# Substitutions in a minibinder against a Panacea domain-containing protein

The target was a Panacea domain-containing protein from Bacillota.

Target sequence: MYNVLDICNYIILYCRKKGYEITNLRLQKILYFVQAFFLQETDAPCFNADIEAWDLGPVVPDAYHFFKKFGASPLRVDNQFILSKILEEDRNRINEVVDLLSSYTTYQLVNITHNQKPWKKNYQHYENNKISIEDMRSFVAHGKEK

Starting binder sequence: SRAEDRREVAAAYAPAMRKVLGGFSFSNYRNPDFIELLVQFVVEYAQEEYPGLPNDEEATEVAREVVERALR

Binding was never measured, and all structures and effects described here were computed predictions.

## Mutant 1: Phe24 to Gly

Binder Phe24, in a loop, lay against target Tyr107, Val110, Asn111 and His114. The model indicated that Gly greatly weakened the interface. The mutant could not be placed reliably on the target, probably because Gly removed the ring covering this helical patch and made the loop more flexible.

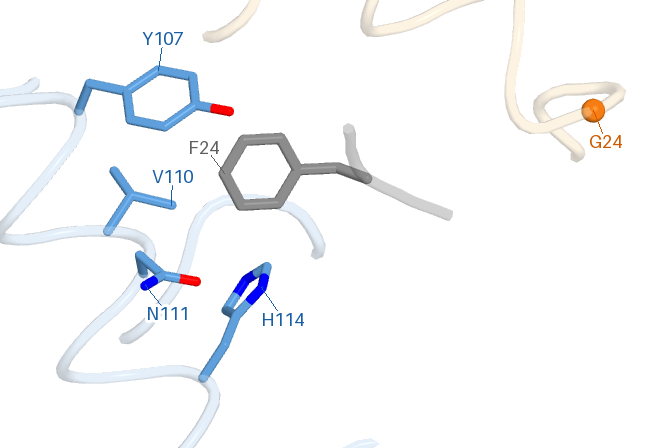
Binder Phe24 (gray) to Gly (orange), overlaid on the earlier design's pose, with target Tyr107, Val110, Asn111 and His114 (blue). Throughout, dashed lines are the polar contacts of just the one model drawn; the text follows the consensus of the predictions, so the two can differ.

## Mutant 2: Leu37 to Trp

Binder Leu37, in helix 2, contacted target Leu25, Trp54 and Tyr64. With Trp, the binder was expected to bind far less tightly. No dependable binding arrangement emerged. Although hydrophobic, the indole was probably too bulky for the space Leu occupied.

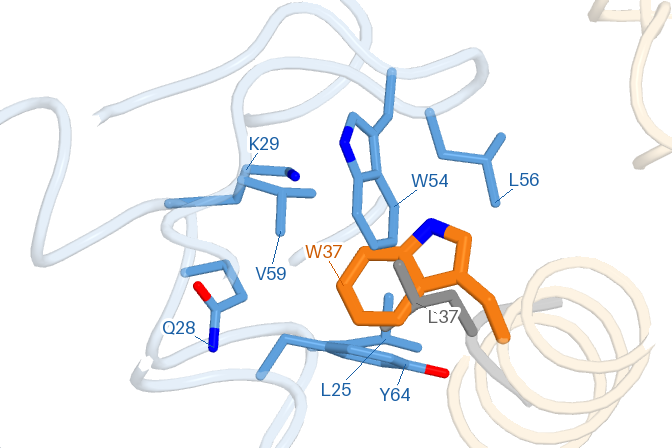
Binder Leu37 to Trp, with target residues including Leu25, Trp54 and Tyr64.

## Mutant 3: Phe41 to Tyr

Binder Phe41, also in helix 2, rested against target Leu25, Leu56, Tyr107 and Val110. When introduced, Tyr severely impaired predicted binding. The binder's position became uncertain, suggesting that this largely nonpolar site lacked room or a hydrogen-bond partner for the hydroxyl.

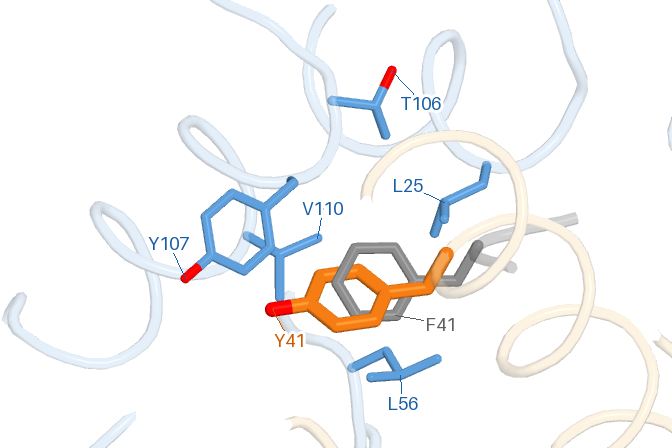
Binder Phe41 to Tyr, with target Leu25, Leu56, Thr106, Tyr107 and Val110.

## Mutant 4: Phe24 to Met

Met replaced binder Phe24, which spanned target Tyr107, Val110, Asn111 and His114. For this binder, the substitution was predicted to hinder binding. Met still touched Tyr107 and Val110 but lost Asn111 and His114. A narrow, flexible chain apparently supplied only part of the surface offered by a flat ring.

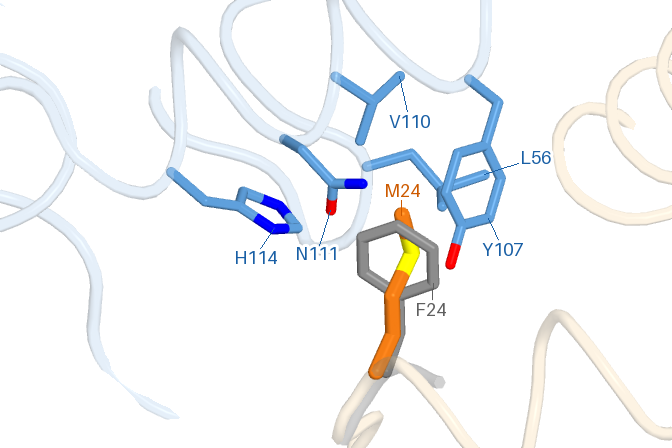
Binder Phe24 to Met, with target Leu56, Tyr107, Val110, Asn111 and His114.

## Mutant 5: Phe24 to Ile and Val66 to Tyr

Binder Phe24 covered target Tyr107, Val110, Asn111 and His114, whereas binder Val66, in helix 3, had no consistent target contact. Compared with the working design, still the starting sequence, predicted binding was much weaker. The complex could not be modelled with confidence. Ile may have been a poor stand-in for the ring, or Tyr66 may have disturbed the binder's fold; their effects were not separated.

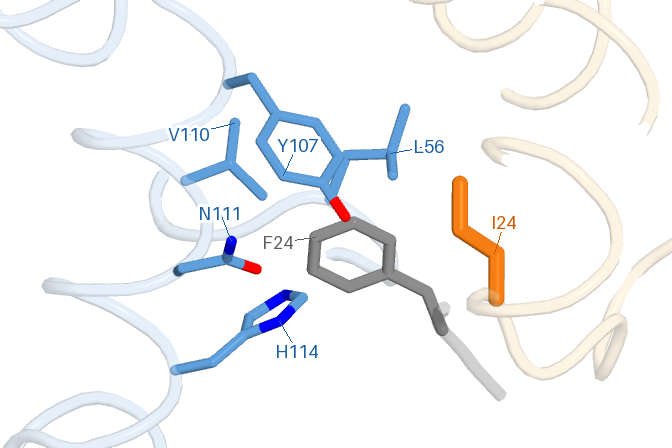
Binder Phe24 to Ile, with target Leu56, Tyr107, Val110, Asn111 and His114.

## Mutant 6: Leu37 to Ala

Ala replaced binder Leu37, which sat among target Leu25, Trp54 and Tyr64. In the model, this weakened the interface. Ala37 touched only Tyr64, hydrogen-bonding to it through its backbone. Binder Asp33 gained contact with target His65, but hydrogen bonds from binder Ser27, Asn28 and Asp33 to target Tyr123, Asp55 and Tyr64, respectively, disappeared. Underfilling the site probably shifted the surrounding interface.

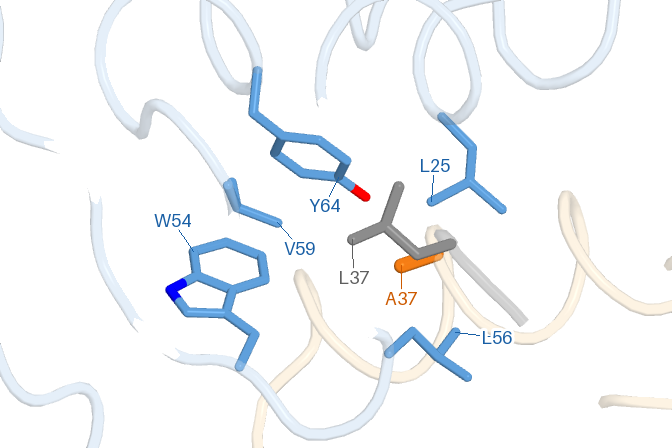
Binder Leu37 to Ala, with target Leu25, Trp54, Leu56, Val59 and Tyr64.

## Mutant 7: Ser27 to Thr and Asp33 to Leu

Binder Ser27, in a loop, hydrogen-bonded to target Tyr123 and, through its backbone, to Asp55, and touched His125 and Tyr126. Binder Asp33, in helix 2, contacted target Trp54, hydrogen-bonded to Tyr64 and formed a salt bridge with Lys68. With both substitutions, the binder was expected to bind much less tightly. No reliable complex was obtained. Losing the carboxylate was a plausible cause, but the branched Thr27 could also have contributed.

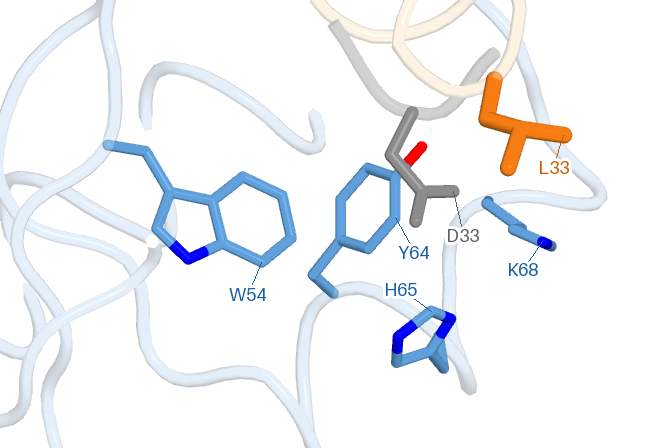
Binder Asp33 to Leu, overlaid on the earlier design's pose, with target Trp54, Tyr64, His65 and Lys68.

## Mutant 8: Asn28 to Ser and Asn55 to Gln

Binder Asn28 hydrogen-bonded to target Asp55 and touched Tyr126. Binder Asn55, in a separate loop, only grazed target Glu21, Ala72, Ser73 and Pro74. When introduced together, the substitutions impaired predicted binding. Ser28 still hydrogen-bonded to Asp55 but lost Tyr126, while Gln55 formed hydrogen bonds to Glu21 and the Ala72 backbone. These exposed bonds may have added little, though neither substitution could be blamed individually.

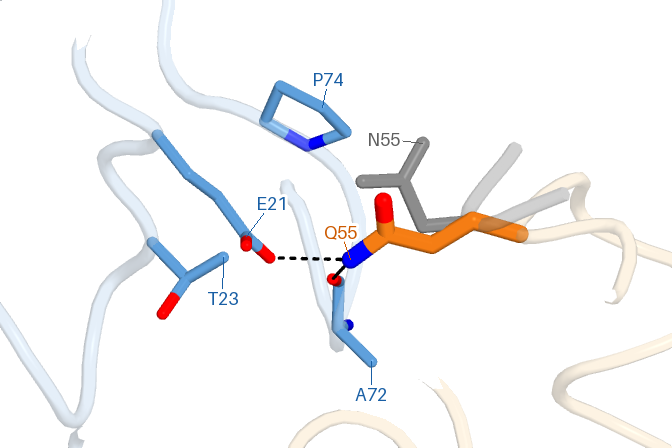
Binder Asn55 to Gln, with target Glu21, Thr23, Ala72 and Pro74.

## Mutant 9: Phe41 to Val

Val replaced binder Phe41, which contacted target Leu25, Leu56, Tyr107 and Val110. For this binder, Val hindered binding in the prediction. It retained only Leu25 and Tyr107. Binder Val20 now reached target Tyr107, but binder Ser27 lost its backbone hydrogen bond to target Asp55. Together with the Tyr result, this suggested a site needing a large, wholly nonpolar side chain.

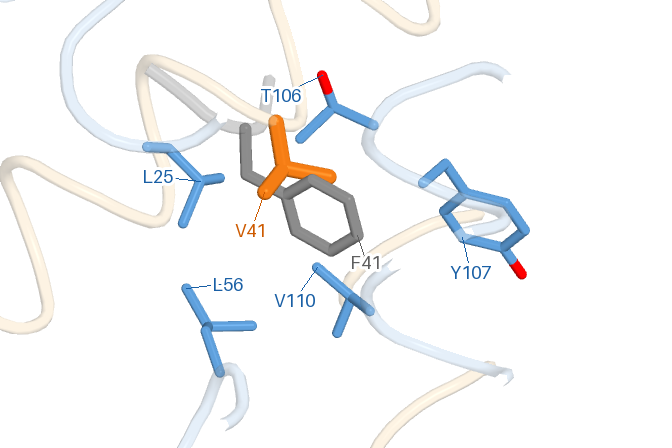
Binder Phe41 to Val, with target Leu25, Leu56, Thr106, Tyr107 and Val110.

## Mutant 10: Ser27 to Tyr

Binder Ser27 hydrogen-bonded to target Asp55 and Tyr123, beside His125 and Tyr126. Relative to the working design, predicted binding with Tyr was stronger. Tyr27 kept the backbone bond to Asp55 and lay against Tyr123, His125 and Tyr126, while binder Glu36 gained contact with target Tyr64. Packing among aromatic rings probably outweighed the lost hydrogen bond to Tyr123. This mutant became the working design.

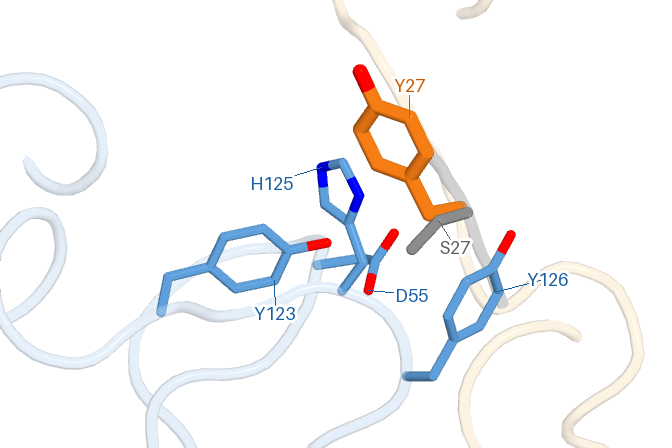
Binder Ser27 to Tyr, with target Asp55, Tyr123, His125 and Tyr126.

## Mutant 11: Leu37 to Ala

With Tyr27 in place, Ala replaced binder Leu37, still in contact with target Leu25, Trp54 and Tyr64. The model indicated a weaker interface. Ala37 again engaged only Tyr64, and binder Asp33 lost packing and a hydrogen bond there while gaining target His65. Tyr27 apparently did not remove the need to fill this site.

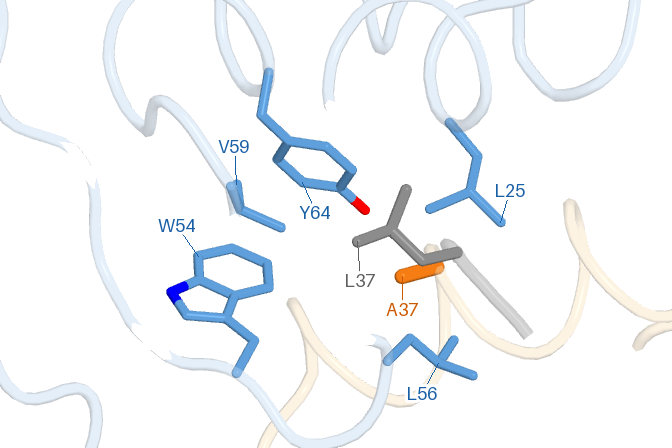
Binder Leu37 to Ala, with target Leu25, Trp54, Leu56, Val59 and Tyr64.

## Mutant 12: Asn55 to Thr

In the working design, binder Asn55 touched target Pro74 and hydrogen-bonded through its backbone to Ser73. With Thr, the binder was expected to bind about as tightly. Thr55 made no persistent target contact, suggesting that the Asn contacts contributed little. The working design was unchanged.

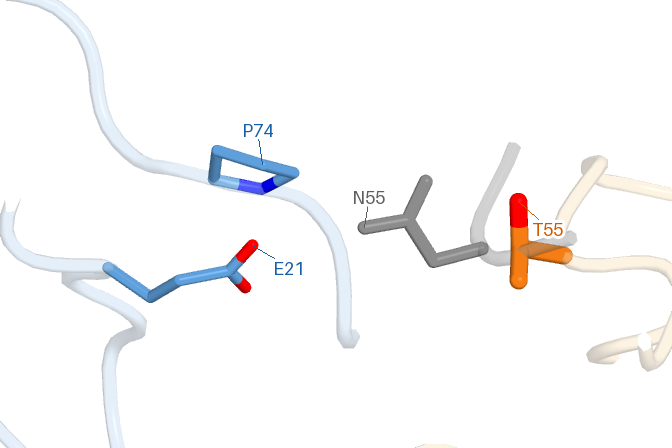
Binder Asn55 to Thr, with target Glu21 and Pro74.

## Mutant 13: Val20 to Ile and Asn55 to Thr

Binder Val20, in helix 1, had no consistent target contact, while binder Asn55 engaged target Ser73 and Pro74. When introduced together, the substitutions improved predicted binding. Ile20 reached target Tyr107, Thr55 kept the backbone bond to Ser73, and binder Glu36 lost target Tyr64. Because Thr55 alone had been neutral, the gain probably came from the extra carbon of Ile extending the hydrophobic contact, although Ile20 was not tested alone. Both substitutions entered the working design.

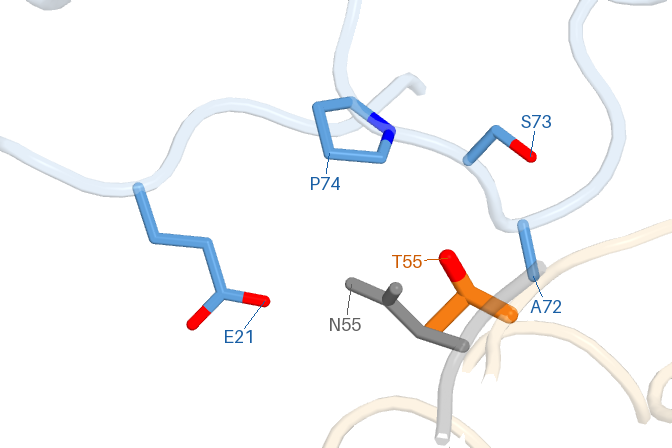
Binder Asn55 to Thr, with target Glu21, Ala72, Ser73 and Pro74.

## Mutant 14: Leu37 to Ala

In the updated working design, Ala replaced binder Leu37, adjoining target Leu25, Trp54 and Tyr64. For this binder, Ala was predicted to hinder binding. It retained only Tyr64. Binder Asn28 lost hydrogen bonds to target Asp55 and the Tyr126 backbone, and binder Asp33 lost one to target Tyr64. Leu37 therefore seemed to help position these polar contacts.

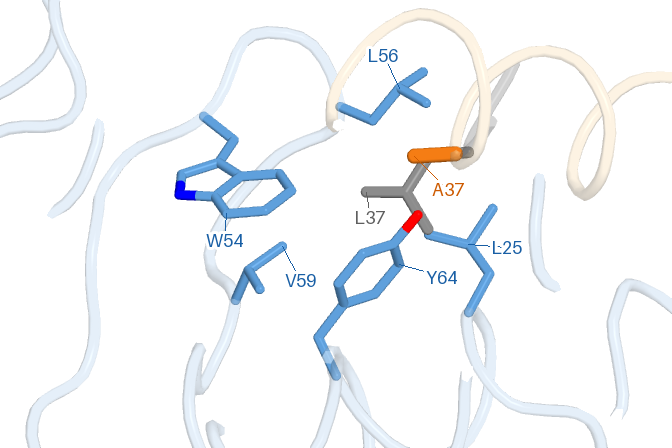
Binder Leu37 to Ala, with target Leu25, Trp54, Leu56, Val59 and Tyr64.

## Mutant 15: Leu37 to Ile

Binder Leu37, which contacted target Leu25, Trp54 and Tyr64, was replaced by its isomer. Against the working design, predicted binding was far weaker. Ile37 kept those partners and added target Leu56, but binder Phe26 lost target Asp55, and binder Asn28 lost hydrogen bonds to target Asp55 and the Tyr126 backbone. Branching closer to the backbone may have displaced the neighboring loop, though the contacts did not fully explain so large a drop.

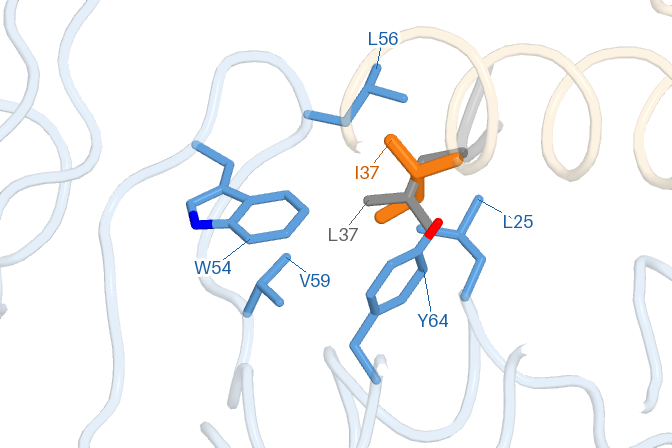
Binder Leu37 to Ile, with target Leu25, Trp54, Leu56, Val59 and Tyr64.

## Mutant 16: Pro15 to Ser

Binder Pro15, in helix 1, made no lasting contact with the target. In the model, Ser left the interface essentially intact. Ser15 likewise stayed clear of the target, which probably explained the tolerance. It was not carried forward.

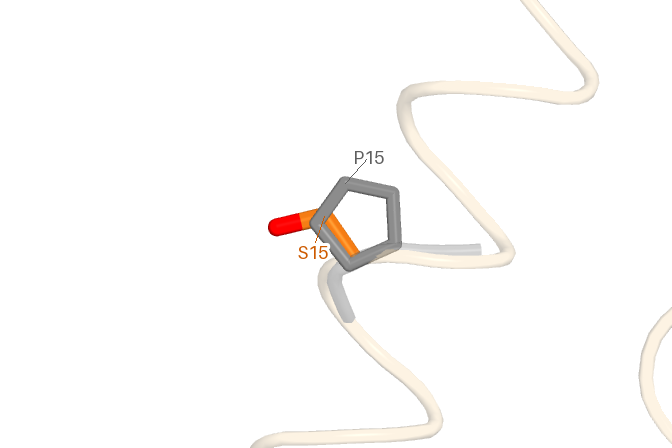
Binder Pro15 to Ser, with no target residue near enough to be drawn.

## Mutant 17: Leu37 to Ala and Val62 to Ile

Binder Leu37 lay against target Leu25, Trp54 and Tyr64, while binder Val62, in helix 3, had no consistent target contact. With both substitutions, the binder was expected to bind less tightly. Ile62 gained no contact, and Ala37 kept only Tyr64. Binder Asp33 lost packing and a hydrogen bond with target Tyr64, and binder Gln40 lost its bond to the target Gly71 backbone. Ala37 was the likely cause, given its effect alone in mutant 14.

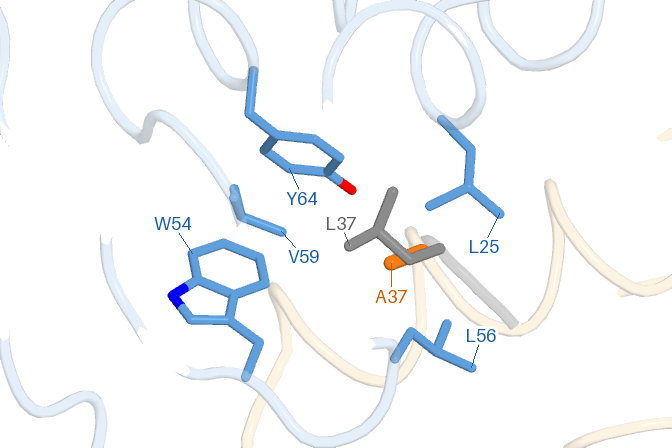
Binder Leu37 to Ala, with target Leu25, Trp54, Leu56, Val59 and Tyr64.

## Final design

The best design was mutant 13, carrying Val20 to Ile, Ser27 to Tyr and Asn55 to Thr. Its interface was modelled with confidence, and its predicted binding was much stronger than that of the starting binder.

Final binder sequence: SRAEDRREVAAAYAPAMRKILGGFSFYNYRNPDFIELLVQFVVEYAQEEYPGLPTDEEATEVAREVVERALR

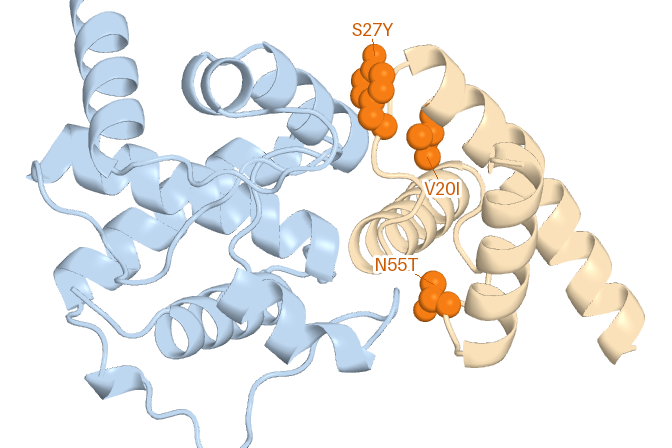
The final complex, with the target in pale blue, the binder in pale orange and the substituted side chains as orange spheres.

## Requirements of the target

The predictions favored a closely fitted hydrophobic center: binder Phe24 across target Tyr107, Val110, Asn111 and His114; binder Leu37 among target Leu25, Trp54 and Tyr64; and binder Phe41 against target Leu25, Leu56, Tyr107 and Val110. Around it, they favored an aromatic side chain at binder position 27, facing target Tyr123, His125 and Tyr126, and probably Ile at position 20, reaching target Tyr107.

The best design also retained polar links from binder Asn28 to target Asp55 and from binder Asp33 to target Tyr64 and Lys68, although neither residue was varied alone. Binder positions 15 and 55 tolerated Ser and Thr, respectively. The predictions argued against removing the ring at position 24, shrinking or adding a hydroxyl to Phe41, and making Leu37 smaller, bulkier or differently branched.